Side-chain changes in a minibinder designed against lactoylglutathione lyase

The starting design is a 65-residue helical minibinder that lies with its second helix against lactoylglutathione lyase from Periweissella. All structures and binding outcomes described here are computed rather than measured.

Target sequence: MKPKTISTHTIPVKNAAREFRFFHEVFDIPVVEHENFEHLILQQERLVLDENAEPTELTLTVKDHQAELANHLASYYVTQVGEPVEEGQKVVFTIKDFEDNTIKIIANK

Starting binder sequence: MSKKAFFFKHLNSASHLDEKSKRKLVVIMEFQWERLEKEAKENGKEVTEEDIEEMEKIIEEVANQ

Predicted structure:
Amino acid sequence: MKPKTISTHTIPVKNAAREFRFFHEVFDIPVVEHENFEHLILQQERLVLDENAEPTELTLTVKDHQAELANHLASYYVTQVGEPVEEGQKVVFTIKDFEDNTIKIIANK
Amino acid sequence: MSKKAFFFKHLNSASHLDEKSKRKLVVIMEFQWERLEKEAKENGKEVTEEDIEEMEKIIEEVANQ
Repeated sequence: MKPKTISTHTIPVKNAAREFRFFHEVFDIPVVEHENFEHLILQQERLVLDENAEPTELTLTVKDHQAELANHLASYYVTQVGEPVEEGQKVVFTIKDFEDNTIKIIANK
Repeated sequence: MSKKAFFFKHLNSASHLDEKSKRKLVVIMEFQWERLEKEAKENGKEVTEEDIEEMEKIIEEVANQ
């Protein structure tokens, strides 16, 4: 379920290792080793897990359709906020990660 | 039971899983534990043994597929 885009590459965290696992496992974001450190790379840029930022809202776009995304989120027991909302030919899921960030996921109908 | 004790118990019981499945289980365990702690805090309650048993049922189902 790899995202095509992310609204910002800065992810607020208090527990970086936990949030790293969340993005890597749930969203299949690739891990790349650089100078003995592991990084999550999306859109050719590193996701920055920022321990000094406050929880915020992030938006992801994915190629997946509503049913595929719903099943995927359910299989990981991801916390969902409300029901998915139709917006034109898209559907928007709202979830919470481990850090109280609100993540909106824009998928295809 | 503490979060540390919970994770230790279930990861040891899941030694038969491959690495990908173990990583998925850890993510699921993190969500389940976080949910229970938030609900308890918001309602001014402590996590009950019944709440933990329900969570363990989910974890065991995932681990045994």

In the middle of this helix, binder Val27, Ile28 and Phe31 meet a largely aromatic target patch that includes Phe22, Tyr76, Tyr77 and Phe98. Around them, binder Arg23, Glu30, Glu34 and Lys38 form salt bridges with target Glu25, Arg21, Arg18 and Asp100, respectively. Binder Ile58, in the third helix, also reaches target Tyr77. Each mutant is made from, and compared with, the best design so far. Changed residues always belong to the binder and lie in the second helix unless noted.

1. Lys20 changes to Arg, Lys24 to Phe and Ile28 to Leu. Lys20 grazes target Glu25 and Asp28, Lys24 lies against target Ser75 and Tyr76, and Ile28 rests on target Tyr76 and Tyr77. Binding is expected to decrease sharply, and the mutant is dropped. No reliable complex emerges. The tyrosines may fit poorly against a rigid ring or a differently branched chain, but the changes cannot be separated.

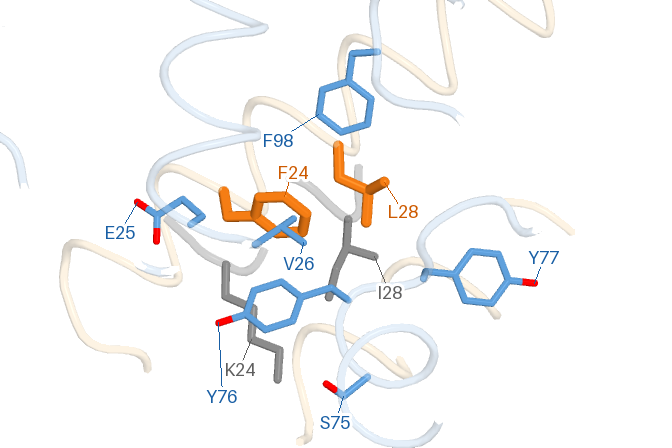
Lys24 to Phe and Ile28 to Leu near target Ser75, Tyr76 and Tyr77, with old side chains gray, new ones orange and target residues blue. These views use one predicted model apiece and draw its polar contacts as dashes; only those that persist from model to model count as bonds in the text.

2. Glu30 changes to Lys and Phe31 to Tyr. Glu30 pairs with target Arg21 and touches Arg18 and Phe98, while Phe31 sits among target Phe22, Val78, Asp97 and Phe98. Predicted binding seems far weaker, and neither change is kept. The binder has no dependable placement. Plausibly, lysine is repelled by the arginines, or the added hydroxyl is hard to accommodate in a mostly nonpolar site.

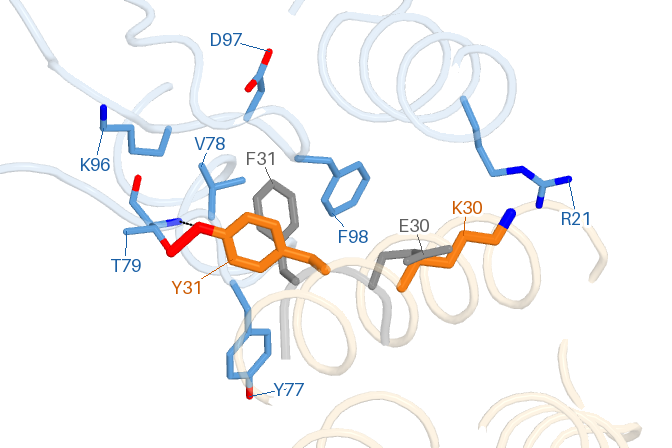
Phe31 to Tyr and Glu30 to Lys, with target Arg21, Val78, Asp97 and Phe98.

3. Lys24 changes to Arg, Val27 to Ile and Glu30 to Arg. Val27 fits against target Arg21, Glu25 and Tyr76, between the Lys24 contact with target Ser75 and the Glu30 bridge to target Arg21. Computed affinity turns out much lower, so the starting design stands. The pose is uncertain. Reversing the charge at position 30 is again a suspect, although the larger isoleucine could also crowd the interface.

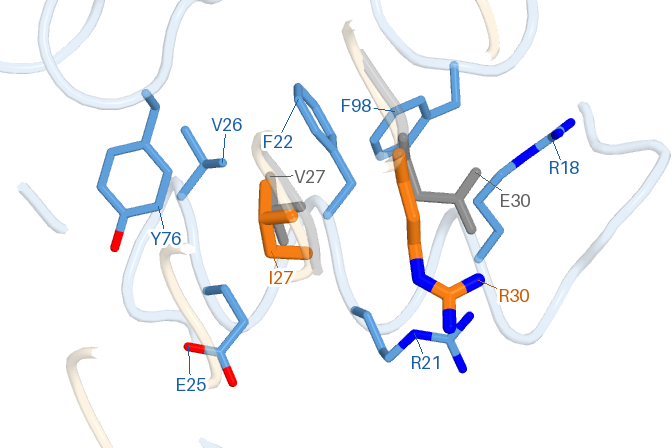
Val27 to Ile and Glu30 to Arg, with target Arg18, Arg21, Glu25 and Tyr76.

4. Arg23 changes to Gln, Lys24 to Leu and Glu30 to Gln. Arg23 and Glu30 bridge to target Glu25 and Arg21, and Lys24 contacts target Ser75 and Tyr76. In the model, these changes strongly disfavor complex formation and are discarded. No convincing arrangement is found. Glutamine can hydrogen bond but has no charge, so losing the salt bridges is a possible cause.

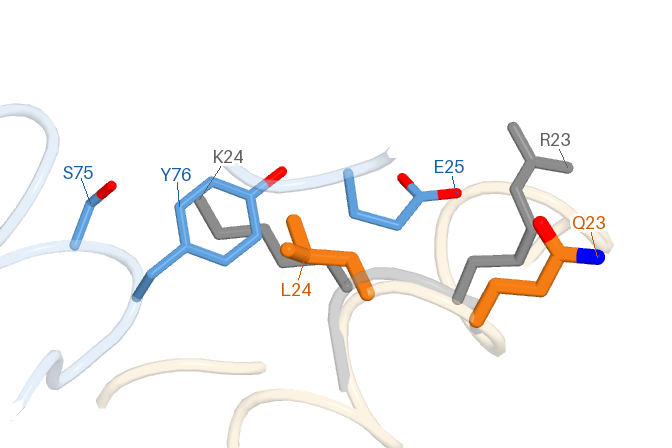
Arg23 to Gln and Lys24 to Leu, overlaid on the earlier pose beside target Glu25, Ser75 and Tyr76.

5. Lys24 changes to Gln, Phe31 to Ile and Glu34 to Val. The original residues meet target Ser75 and Tyr76, the site around target Phe22 and Phe98, and target Arg18, respectively. Predicted target engagement is comparable, and the starting design is retained. Gln24 keeps Tyr76, Ile31 touches Tyr76, Val78 and Phe98, and Val34 trades the salt bridge for contact with Phe98. Binder Val62 gains target Tyr77 as binder Gln32 loses it. New nonpolar contacts may offset the losses, and neither the ring at 31 nor the acid at 34 appears indispensable.

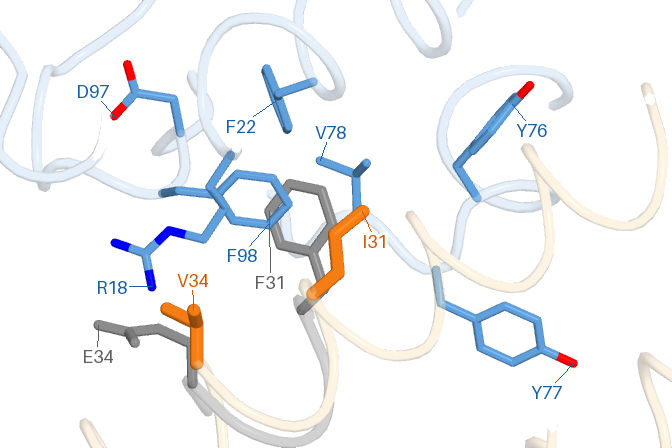
Phe31 to Ile and Glu34 to Val, with target Arg18, Phe22, Tyr76, Val78 and Phe98.

6. Lys24 changes to Asn and Val27 to Lys. Both original residues touch target Tyr76, and Val27 also meets target Arg21 and Glu25. Binding is expected to fall steeply, and the pair is rejected. The complex cannot be modelled reliably. A long, charged lysine may not fit the space valine fills, and asparagine may be too short to cover Tyr76.

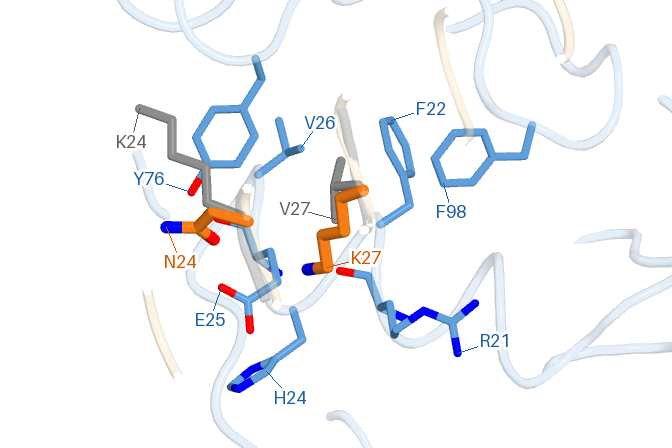
Val27 to Lys and Lys24 to Asn, overlaid on the earlier pose near target Arg21, Glu25 and Tyr76.

7. Lys20 changes to His, Arg23 to Tyr and Glu34 to Lys. Lys20 skims target Glu25 and Asp28, Arg23 pairs with Glu25, and Glu34 pairs with target Arg18. Modelled binding seems weaker, and the mutant is set aside. His20 hydrogen bonds to Glu25, Tyr23 leans against it, and Lys34 touches target Phe98 and bridges to target Asp100. Binder Glu30 switches its bridge from Arg21 to Arg18. The new interactions apparently do not compensate for the original charge pairs.

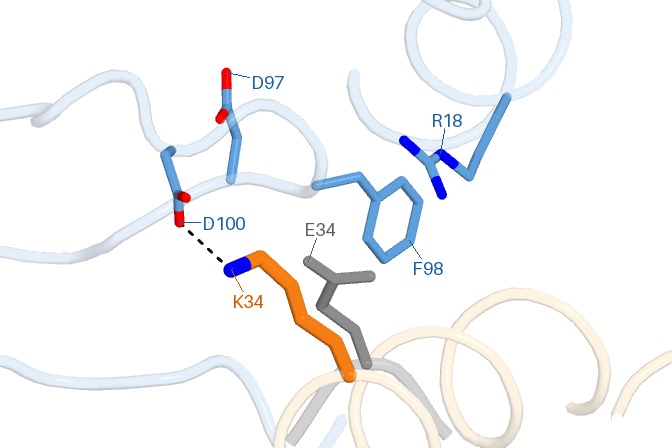
Glu34 to Lys, with target Arg18, Asp97, Phe98 and Asp100.

8. Arg23 changes to Leu and Ile28 to Lys. Arg23 bridges to target Glu25, and Ile28 covers target Tyr76 and Tyr77. Predicted affinity turns out far lower, and neither change is carried forward. No trustworthy pose results. The mutant offers a nonpolar group to an acid and a charge to an aromatic surface, and either mismatch could matter.

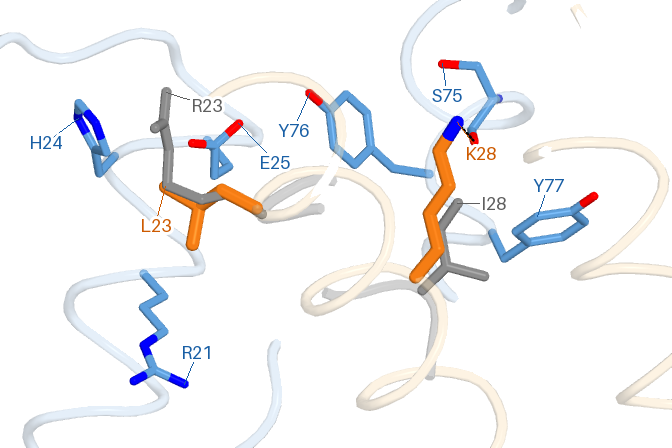
Ile28 to Lys and Arg23 to Leu, with target Glu25, Tyr76 and Tyr77.

9. Arg23 changes to Glu, Phe31 to Trp and Lys38 to Gln. Arg23 and Lys38 pair with target Glu25 and Asp100, while Phe31 lies against target Phe22 and Phe98. The combination is predicted to disfavor complex formation and is dropped. Its placement is unresolved. Glu23 would face a like charge, and tryptophan may be too bulky for the site.

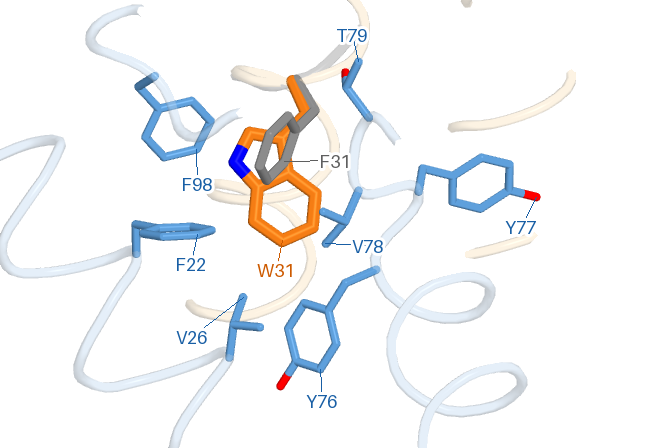
Phe31 to Trp, overlaid on the earlier pose among target Phe22, Tyr76, Val78 and Phe98.

10. Lys38 changes to Trp and Ile58, in the third helix, to Glu. They contact target Asp100 and Tyr77, respectively. Computed engagement is about the same, so the starting design remains. Trp38 finds no lasting partner and Glu58 only brushes Tyr77, while binder Glu30 gains a bridge to target Arg18 and binder Phe31 reaches Tyr77. The original contacts appear dispensable, though these gains may mask a cost.

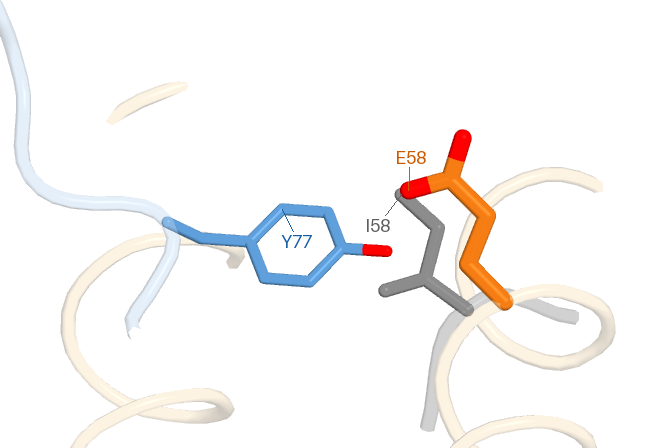
Ile58 to Glu beside target Tyr77.

11. Lys24 changes to Val, Glu30 to Gln and Lys38 to Arg. Lys24 lies along target Ser75 and Tyr76, and the others bridge to target Arg21 and Asp100. Binding is expected to decrease greatly, and the mutant is discarded. No credible complex forms in the model. Every mutant lacking the acid at 30 fares this way, which suggests that it matters, although it never changes alone.

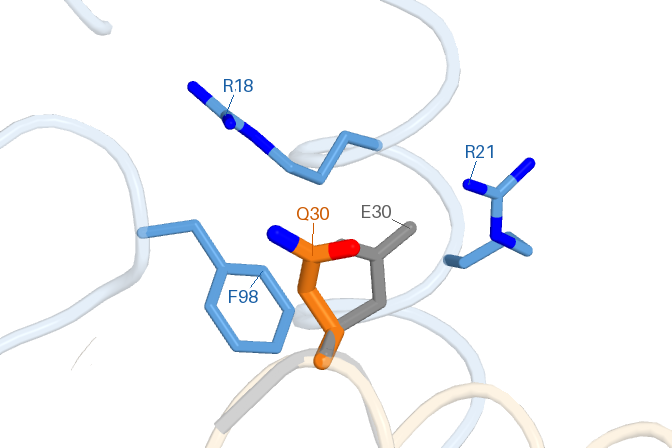
Glu30 to Gln, with target Arg18, Arg21 and Phe98.

12. Phe31 changes to Leu, Glu34 to Asp and Thr48, in a loop, to Ser. Phe31 contacts target Phe22, Val78, Asp97 and Phe98, Glu34 pairs with target Arg18, and Thr48 has no steady partner. Predicted binding seems stronger, and this becomes the best design so far. Leu31 keeps Phe22 and Phe98, Asp34 keeps the bridge and adds Phe98, and Ser48 stays clear. Binder Gln32 now hydrogen bonds to the backbone of target Tyr77, and binder Glu61 also bonds to that residue, while binder Val26 and Val27 loosen from target Arg21 and Tyr76. Smaller side chains may let the helix settle more favorably, but no single change can be credited.

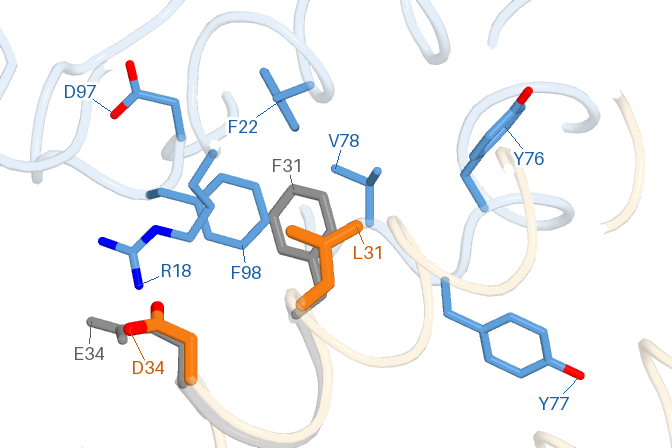
Phe31 to Leu and Glu34 to Asp, with target Arg18, Phe22, Tyr77 and Phe98.

13. Arg23 changes to Gly, Val26 to Leu and Leu31 back to Phe. Arg23 bridges to target Glu25, Val26 grazes target Arg21, and Leu31 meets target Phe22 and Phe98. Modelled affinity turns out lower, so mutant 12 stands. Leu26 rests against Arg21 and Phe31 spreads across a wider surface, but Gly23 hardly reaches the target. Binder Gln32 loses its backbone hydrogen bond, and binder Glu30 shifts from Arg21 to Arg18. Lost polar interactions, or glycine's weak helix preference, may outweigh the broader packing.

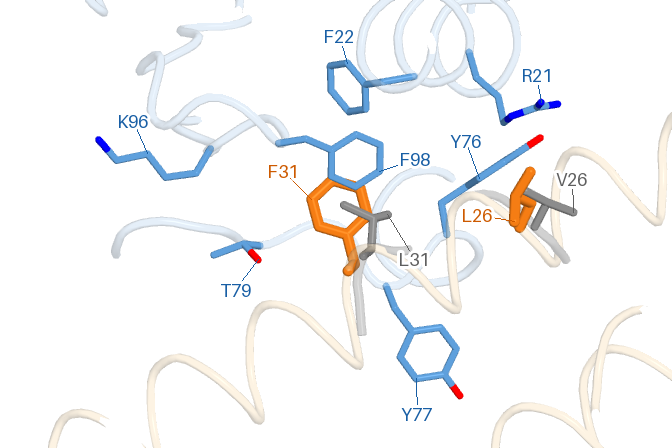
Leu31 to Phe and Val26 to Leu, with target Arg21, Phe22, Tyr77 and Phe98.

14. Arg23 changes to Glu, Val26 to Lys and Val27 to Arg. All lie near target Arg21 or Glu25, with Arg23 paired to the latter and Val27 touching both. The predictions strongly disfavor this complex, and the changes are rejected. The pose is indeterminate. Likely problems include an acid facing Glu25 and long, positive side chains crowding Arg21.

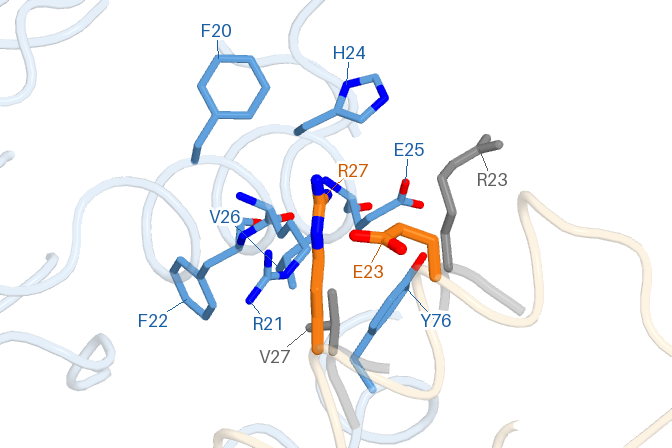
Val27 to Arg and Arg23 to Glu, overlaid on the earlier pose near target Arg21, Glu25 and Tyr76.

15. In the third helix, Ile58 changes to Val and Glu61 to Lys. Ile58 rests on target Tyr77, and Glu61 hydrogen bonds to it. Predicted engagement is comparable, and mutant 12 is retained. Val58 preserves the contact, whereas Lys61 only skims the tyrosine. As in mutant 10, this edge of the interface appears tolerant.

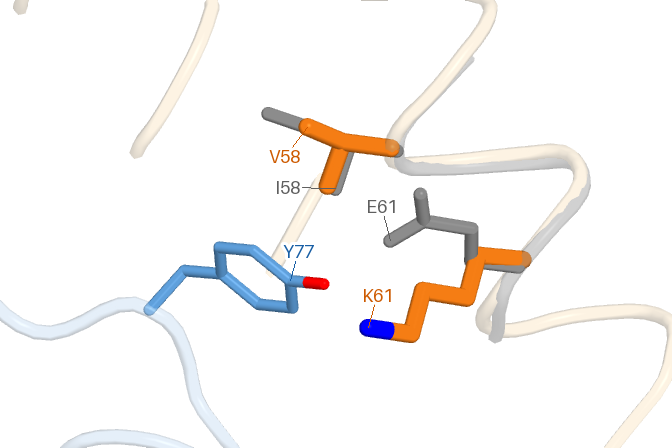
Ile58 to Val and Glu61 to Lys beside target Tyr77.

16. Lys3, in the first helix, changes to Leu and Ala63, in the third, to Ile. Lys3 sits near the like charge of target Arg18, and Ala63 has no steady partner. Binding is expected to increase, making this the best design so far. Neither new residue holds a target contact, and binder Glu61 loses its hydrogen bond to Tyr77. Relief of repulsion is a plausible explanation, although Ile63 could contribute through the binder's own fold.

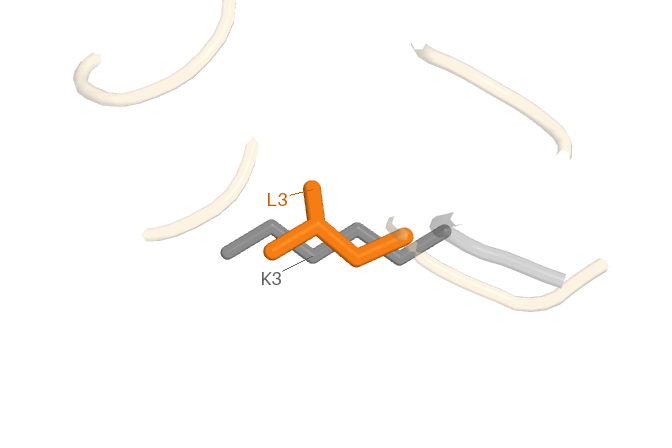
Lys3 to Leu, with no target residue near enough to be drawn.

17. Lys20 changes to Ser, Lys24 to Trp and Val27 to His. Lys20 now bridges to target Glu25, Lys24 contacts target Ser75 and Tyr76, and Val27 meets target Arg21 and Glu25. Computed binding seems much weaker, so mutant 16 stands. No reliable pose is obtained. Serine cannot form the salt bridge, and the new rings may crowd a closely fitted stretch.

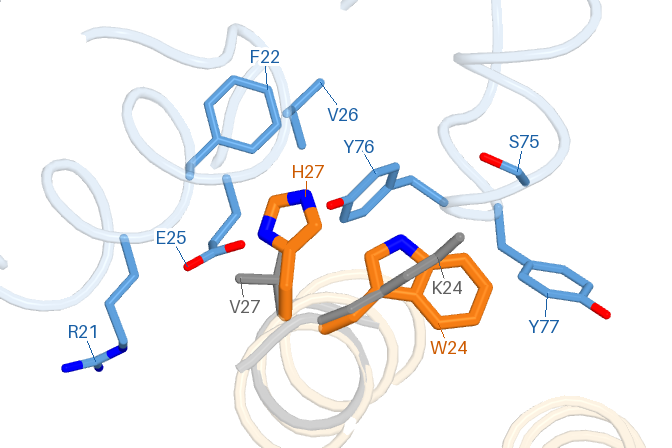
Lys24 to Trp and Val27 to His, overlaid on the earlier pose near target Arg21, Glu25, Ser75 and Tyr76.

18. Phe7 changes to Ile and Phe8 to Glu in the first helix, and Glu60 to Asp in the third. None has a steady target contact. Predicted affinity turns out higher, and all are kept. The new residues likewise stay off the target, although binder Val27 regains target Tyr76. The contacts do not clearly explain the gain, which may arise indirectly through the binder's fold.

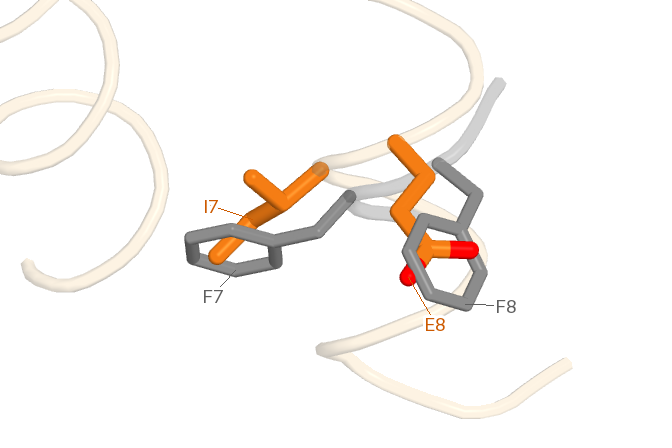
Phe7 to Ile and Phe8 to Glu, with no target residue near enough to be drawn.

The best design overall is mutant 18, which also carries the changes of mutants 12 and 16. Its interface is modelled with confidence, and it is predicted to bind far better than the starting design.

Final binder sequence: MSLKAFIEKHLNSASHLDEKSKRKLVVIMELQWDRLEKEAKENGKEVSEEDIEEMEKIIDEVINQ

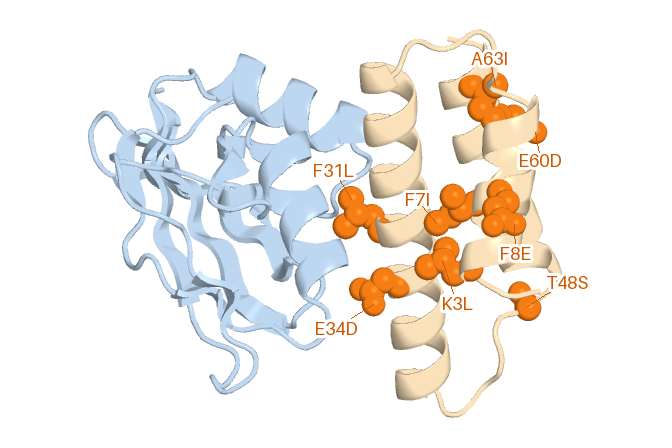
The whole final complex, with the target pale blue, the binder pale orange and side chains that differ from the start as orange spheres.

The predictions favor a second helix with a compact nonpolar center: binder Val27 against target Arg21, Glu25 and Tyr76, Ile28 against Tyr76 and Tyr77, and Leu31 against Phe22 and Phe98. Around it they favor complementary charges, with binder Lys20 and Arg23 facing target Glu25, and binder Glu30 and Asp34 facing target Arg21 and Arg18. Binder Lys24 hydrogen bonds to target Ser75, and glutamine is its only replacement seen without a predicted loss. Binder Gln32 hydrogen bonds to the backbone of target Tyr77, while positions 38, 58 and 61 appear more forgiving.

Because changes always come in groups, these preferences are inferences. The predictions argue against removing the charges at 23 and 30, enlarging Val27, replacing Ile28, putting larger aromatics at 31 and, more tentatively, leaving a positive charge near target Arg18.